The target is a bacterial uracil-DNA glycosylase.

Target sequence: MAMLINLTAVKYCAFCKYWWDPACQYIKPNINTQWYIEPSGRCRCIKRGTDTLANQTCQNYICKIEL

Starting nanobody (VHH), numbered sequentially: QVQLVESGGGLVQAGGSLRLSCAASGFTDSRLYAHWYRQAPGKEREWVAAIDIKDGDTHYADSVKGRFTISRDNAKNTVYLQMNSLKPEDTAVYYCNVNAFSARYGGNSYWGQGTQVTVSA

Structure prediction before any mutation:
């Protein structure tokens, strides 16, 4: 179930450079800073060393998309 | 148009070193994350190393930590993989991958053709 999110308003793991989704299967662009995420996506965060959901947040967040 | 060209593969004895290069061209208005992957005959492709092209941040698979170094030269649009202390189990085709992220164009993934690395006992 994809959600439409303004990526400037959140610090979700799905947009984090440390969240290991190399195939980009859980995010998809819409318009400008609006992106879809699949909130049920689960991947390894290579900074934390554990898996997280796409819509979890963390202190090490760095957005992988250039604004 | 985007192009990735790997080079530097070859035959080397165990304990030796090789440096792979991935020359990139055609990228615009995107944040780039480069990776090396490898695939040995009969095995799944496996991730080896990653670098954030903008800030130089690097990450490695456990099997190569301490032996391999990923780096970049942004003036030459080239990503490198320095492979030291090579073992026969490092034998594989090595692939360069670049993931490009743009708020305008979204996420795109690009792959090179691969370069063969063979490590003899």
């Amino acid at each position: 179930m994809a959600m439409l999110i303004n990526l400037t308003a959140v610090k979700y793991c799905a947009f984090c450079k440390y969240w290991w989704d190399p195939a980009c299967q859980y995010i998809k662009p819409n318009i400008n800073t609006q992106w879809y995420i699949e909130p049920s996506g689960r991947c390894r965060c290579i900074k934390r060393g554990t898996d997280t959901l796409a819509n979890q947040t963390c202190q090490n967040y760095i957005c992988k998309i250039e604004l | 148009q985007v192009q990735l060209v790997e080079s530097g593969g070859g035959l080397v004895q165990a304990g030796g070193s090789l440096r792979l290069s991935c020359a990139a061209s055609g990228f615009t208005d995107s944040r780039l994350y480069a990776h090396w992957y490898r695939q040995a005959p009969g095995k799944e492709r496996e991730w080896v190393a990653a670098i954030d092209i903008k800030d130089g941040d690097t990450h490695y698979a456990d099997s190569v930590k301490g032996r391999f170094t990923i780096s970049r030269d942004n003036a030459k649009n080239t990503v490198y993989l320095q492979m030291n202390s090579l073992k026969p189990e490092d034998t594989a085709v090595y692939y360069c991958n670049v993931n490009a992220f743009s708020a305008r164009y979204g996420g795109n993934s690009y792959w090179g053709q691969g370069t063969q690395v063979t490590v003899s006992a």

Every structure and binding effect described here is computed, not measured.

The starting nanobody has no reliable docked position, so neither R31 in CDR1 nor F101 in CDR3 has known contacts. What does R31K/F101S do?

Prediction: The variant ranks worse than the start, which remains the current lead. It also fails to settle on the target, so contacts cannot explain the drop.

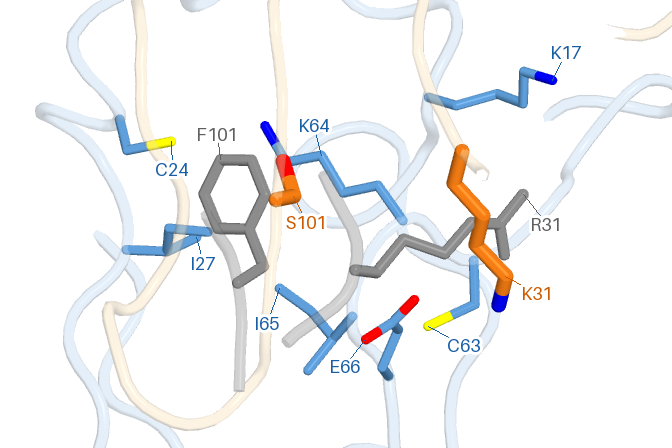
R31K/F101S near target K17, C24, K64 and E66, with old side chains gray, new ones orange and target residues blue. Dashes in these pictures mark polar contacts in a single prediction; only those that persist from model to model count as bonds in the text.

The binder's Y33, in CDR1, likewise has no assignable partners. How does Y33F fare?

Prediction: It ranks better and becomes the current lead. The model now places the nanobody on the target, with F33 against target K17 and K64. A ring without a hydroxyl may sit more comfortably along the hydrocarbon stems of these lysines.

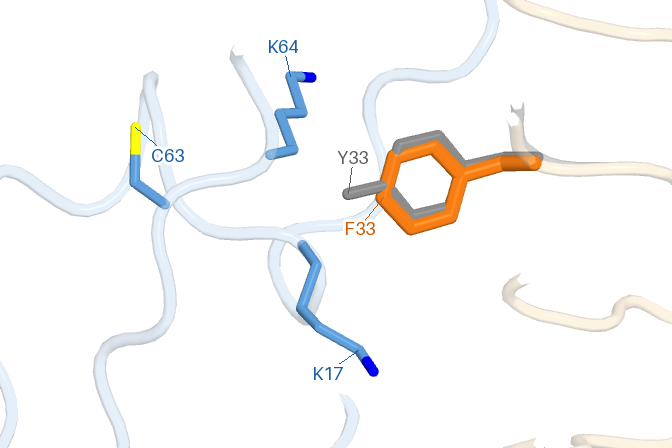
Y33F with target K17, C63 and K64.

In CDR2, H59 rests against target Y18 and I46. Does H59F change anything?

Prediction: The ranking is essentially unchanged, and the lead keeps H59. F59 still touches target I46 but trades Y18 for W20, while binder K54 gains a salt bridge to target E66. Either ring seems acceptable here.

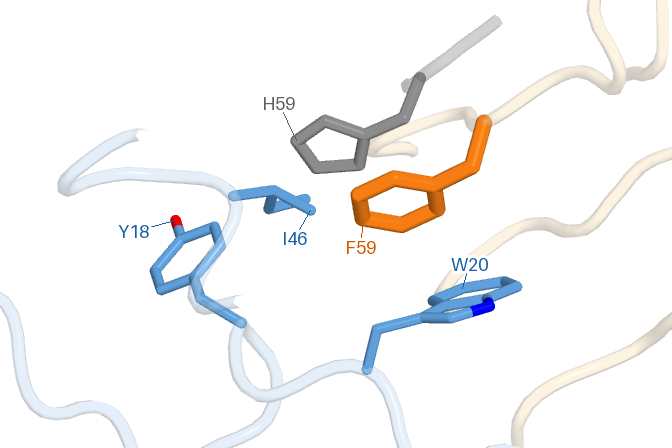
H59F with target Y18, W20 and I46.

Binder F33 lies against target K17 and K64, and its CDR1 neighbor H35 against target W20. What follows from F33D/H35F?

Prediction: This is a far poorer predicted binder, with no dependable placement. Aspartate could in principle pair with the lysines, but it probably cannot replace the ring's packing. The mutation at 35 may share the blame.

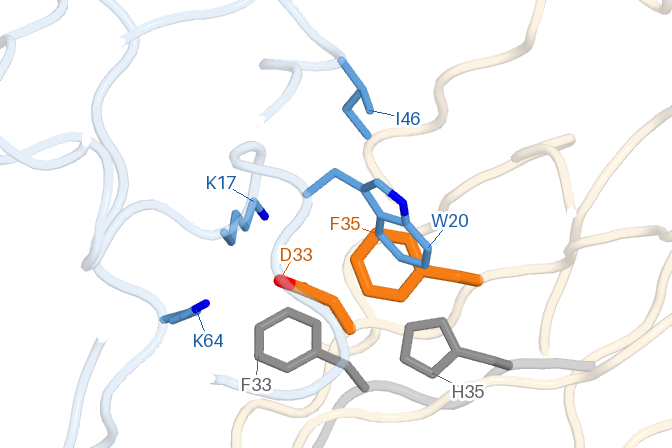
F33D/H35F with target K17, W20, I46 and K64.

Binder R31 hydrogen-bonds to the backbone of target C63 and leans on K64 and E66, though it sits near the like charge of target K17. What about R31K alone?

Prediction: The modelled interaction gets weaker. K31 keeps the bond to target C63 and makes a backbone hydrogen bond to E66, but no longer lies against K64. Binder D52 also stops packing against target K17. Arginine's broad, flat tip may matter beyond its charge.

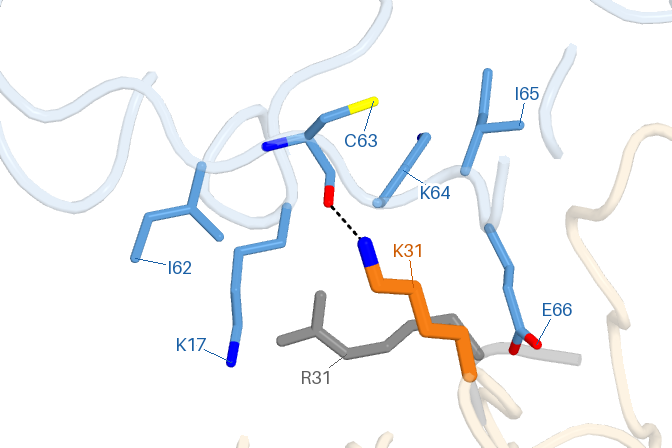
R31K with target K17, C63, K64 and E66.

G106, in CDR3, only grazes target P29 and W35. How does a side chain sit there in G106K?

Prediction: The variant ranks worse. K106 reaches target P29, but binder A103 loses its contact with target L67. The loop may need glycine's flexibility, or a charge may be ill suited to this nonpolar patch.

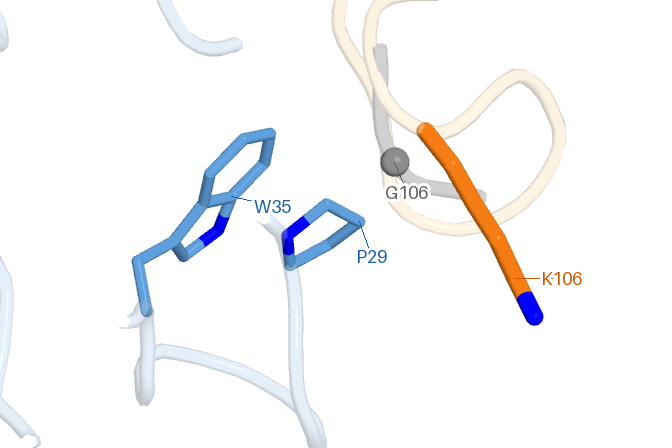
G106K with target P29 and W35.

D52 in CDR2 packs against target K17 and forms a salt bridge with it, while N99 in CDR3 hydrogen-bonds to the backbone of target P22. What does D52E/N99M do?

Prediction: The pair is predicted to impair binding severely, and the docking becomes uncertain. Glutamate may be too long for the salt bridge, and methionine cannot supply asparagine's side-chain hydrogen bond. Their effects cannot be separated.

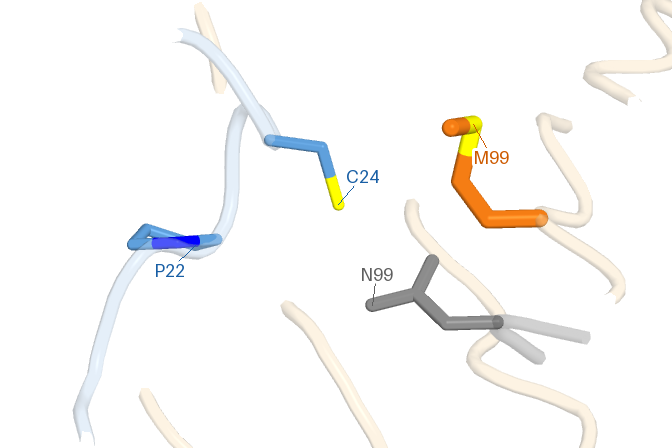
N99M, from the D52E/N99M variant, with target P22 and C24.

Binder F101 nestles among target C24, K64 and I65, and shares a backbone-to-backbone hydrogen bond with E66. How does F101I compare?

Prediction: It ranks about level with the lead, which keeps F101. I101 retains target C24 and K64 but gives up I65 and the bond to E66, and binder A103 loses its hold on target E66 and L67. New contacts may compensate, including a salt bridge from binder K54 to target E66 and packing of binder N99 on target P22.

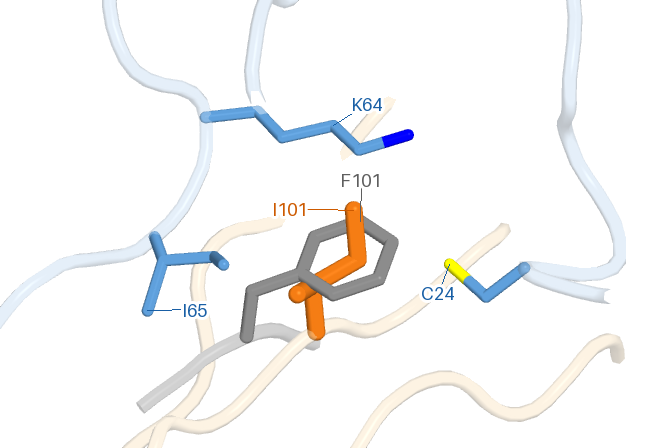
F101I with target C24, K64 and I65.

What if that same ring, among target C24, K64 and I65, gives way to an amide in F101Q?

Prediction: The variant is predicted to bind much more weakly and has no trustworthy pose. Since isoleucine is tolerated, the site probably needs a hydrophobic side chain, though not necessarily an aromatic one. The earlier variant containing F101S is consistent with this.

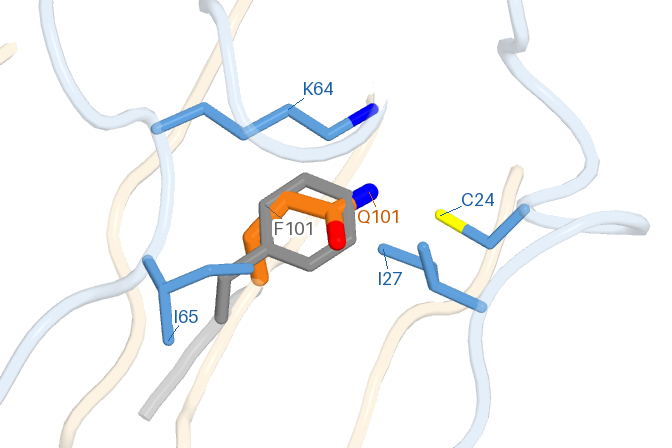
F101Q with target C24, I27, K64 and I65.

D52G removes the binder side chain that forms a salt bridge with target K17. What is the effect?

Prediction: The modelled interaction weakens. G52 makes no lasting contact, and the interface shifts: binder R31 leaves target K64 and E66 for I62, while binder F33 gains target W20. The aspartate probably helps position the nanobody as well as offsetting the lysine's charge.

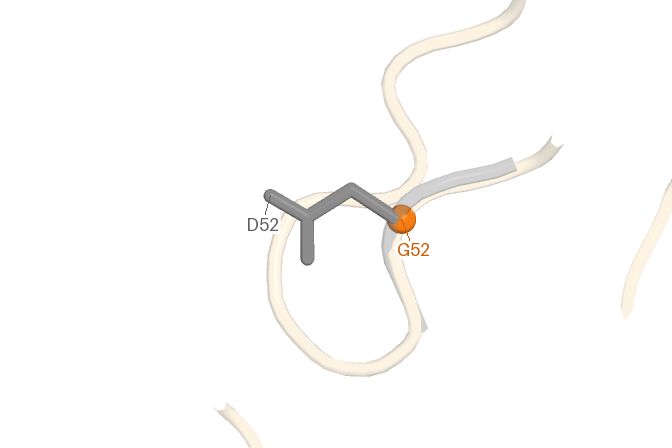
D52G, with the old binder laid onto the new pose and no target residue close enough to draw.

S102, in CDR3, only brushes target W35, I65 and E66. What happens with S102Y?

Prediction: It ranks worse, and the model can no longer place the binder with confidence. A bulky ring may crowd the loop, although there are no contacts to confirm this.

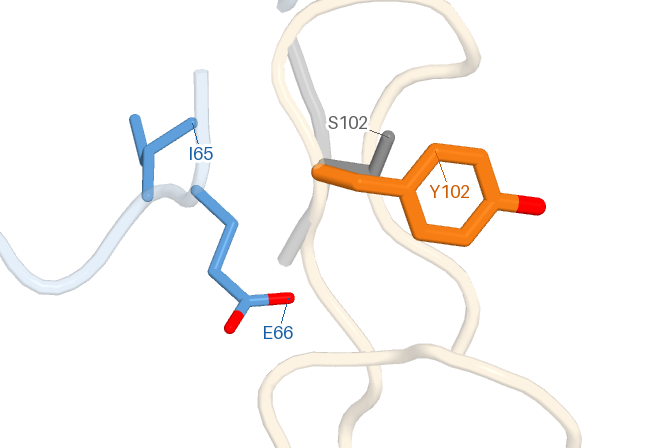
S102Y with target I65 and E66.

Binder R31 touches target C63, K64 and E66 and lies near the positive K17. How does the uncharged R31I fare?

Prediction: It is a much poorer predicted binder, without a well-defined pose. Removing the like charge does not appear to make up for losing arginine's reach and its ability to donate hydrogen bonds.

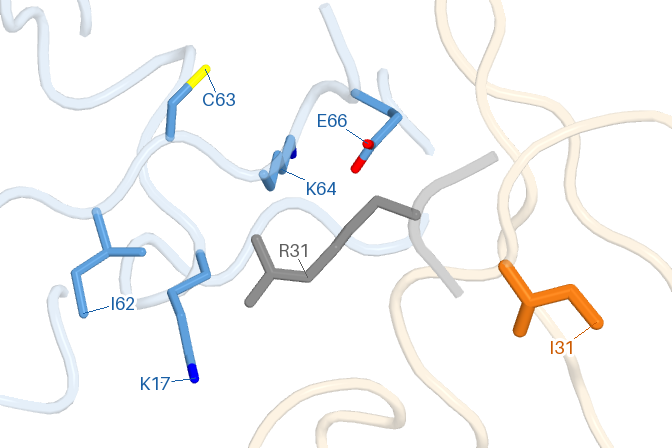
R31I laid onto the earlier design's pose, with target K17, C63, K64 and E66.

Back at binder S102, lightly touching target W35, I65 and E66, what does S102P do?

Prediction: The variant ranks far worse, and no convincing complex emerges. Proline may distort the stretch where binder F101 and A103 bond to the backbone of target E66. Together with S102Y, this suggests a need for a small residue that leaves the backbone free.

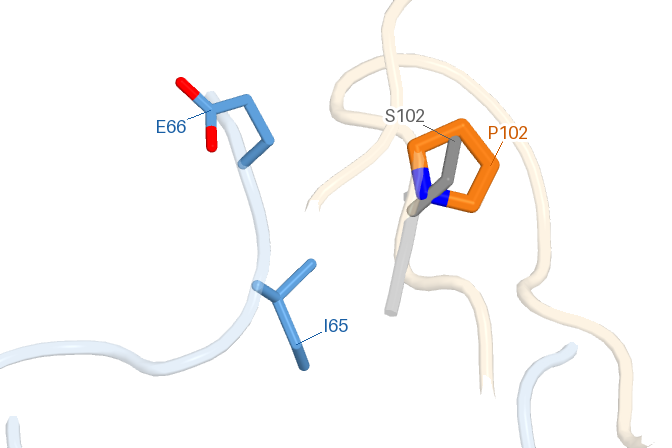
S102P with target I65 and E66.

G107, in CDR3, makes only glancing contact with target P29 and W35. What comes of G107L?

Prediction: The variant is predicted to bind much more tightly and becomes the current lead, carrying F33 and L107 forward. L107 fits against target C24, I27, P29 and W35, and binder F101 now reaches target I27 too. Leucine likely fills a hydrophobic space that glycine leaves empty.

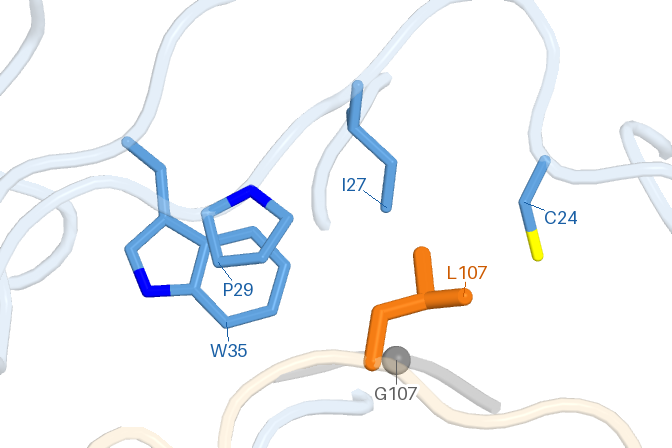
G107L with target C24, I27, P29 and W35.

In CDR1, R31 bonds to the backbone of target C63, and F33 lies on target K17 and K64. How does R31Y/F33E turn out?

Prediction: The modelled interaction gets far weaker. Y31 touches target K64 and makes a backbone hydrogen bond to E66, but the bond to C63 is gone. E33 finds no stable partner despite the nearby lysines. Either mutation could be responsible, though both variants with an acid at 33 fare badly.

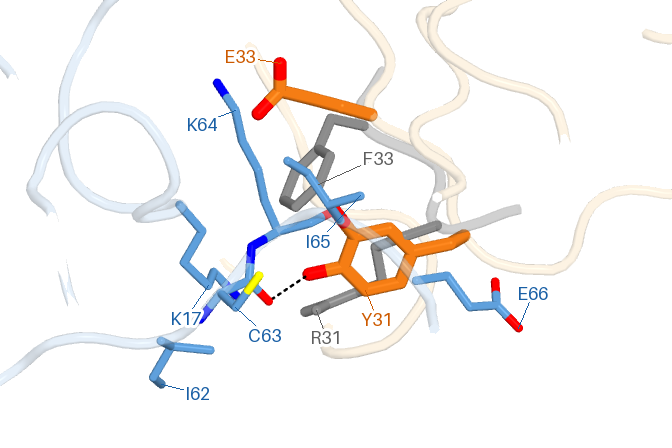
R31Y/F33E with target K17, C63, K64 and E66.

Neither L32 in CDR1 nor S109 in CDR3 keeps any regular contact with the target. What does L32R/S109R bring?

Prediction: The pair is predicted to improve binding, and both mutations join the current lead. R109 lies against target A23 and C24, and binder H59 gains target W20, while R32 still has no persistent partner. The long side chain at 109 plausibly extends the interface, but neither mutation is tested alone.

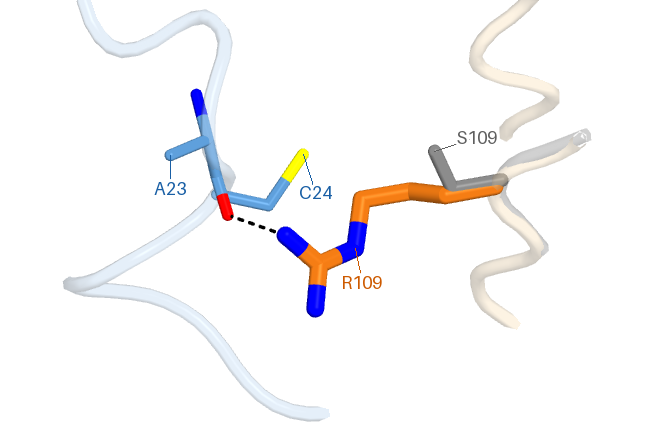
S109R, from the L32R/S109R variant, with target A23 and C24.

Binder D52 still forms its salt bridge with target K17. What does an aromatic ring do there in D52Y?

Prediction: The variant ranks far worse, so D52 stays. Y52 packs against target K17 and K64 and hydrogen-bonds to the K64 backbone, and binder R31 gains a salt bridge to target E66. However, the charge pairing with target K17 disappears, binder F33 loses target K64, and binder H59 loses target W20. The added contacts apparently cannot replace a short, well-placed acid.

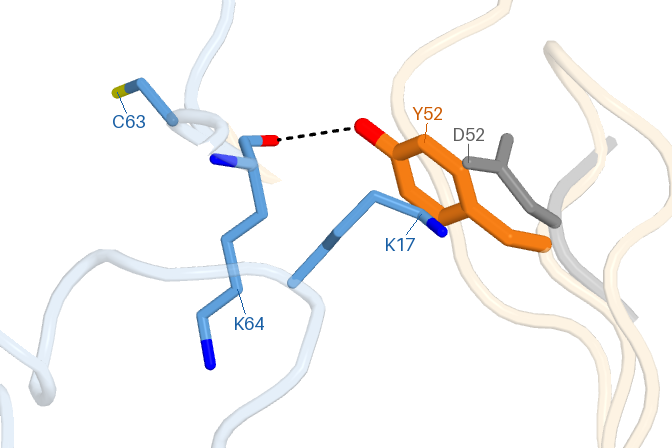
D52Y with target K17, C63 and K64.

The best design overall carries L32R/Y33F/G107L/S109R. It ranks far better than the start, and its predicted interface is confident.

Final sequence: QVQLVESGGGLVQAGGSLRLSCAASGFTDSRRFAHWYRQAPGKEREWVAAIDIKDGDTHYADSVKGRFTISRDNAKNTVYLQMNSLKPEDTAVYYCNVNAFSARYGLNRYWGQGTQVTVSA

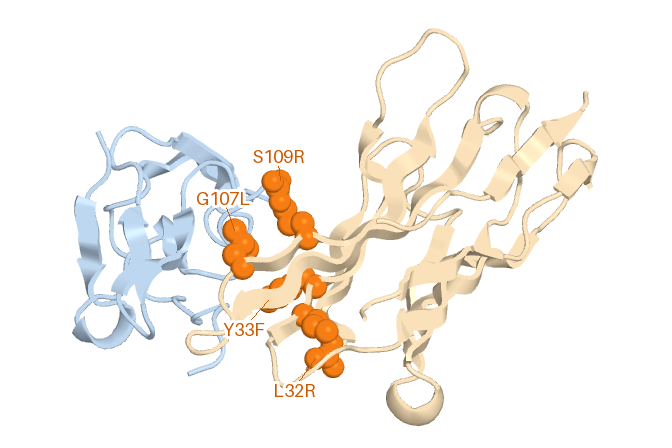
The whole final complex, with the target pale blue, the binder pale orange and side chains that differ from the start as orange spheres.

Against this target, the predictions favor hydrophobic CDR3 side chains on the patch formed by target C24, I27, P29 and W35: leucine at binder 107 and phenylalanine at 101, where isoleucine is tolerated in an earlier lead. Binder F101 and A103 also pair with the backbone of target E66, N99 bonds to that of P22, and R109 rests on target A23 and C24.

Around target K17 and K64, they favor phenylalanine at binder 33, arginine at 31 and aspartate at 52, with binder D55 and D57 also forming salt bridges to K17. Target W20 is covered by binder A50, framework residue W47 and a ring at 59, while binder H35 meets target P22.

The predictions argue against replacing binder R31 or D52, and against a polar side chain at 101, tyrosine or proline at 102, and lysine at 106. Acids at 33 also look unfavorable, though they are only tried alongside other mutations.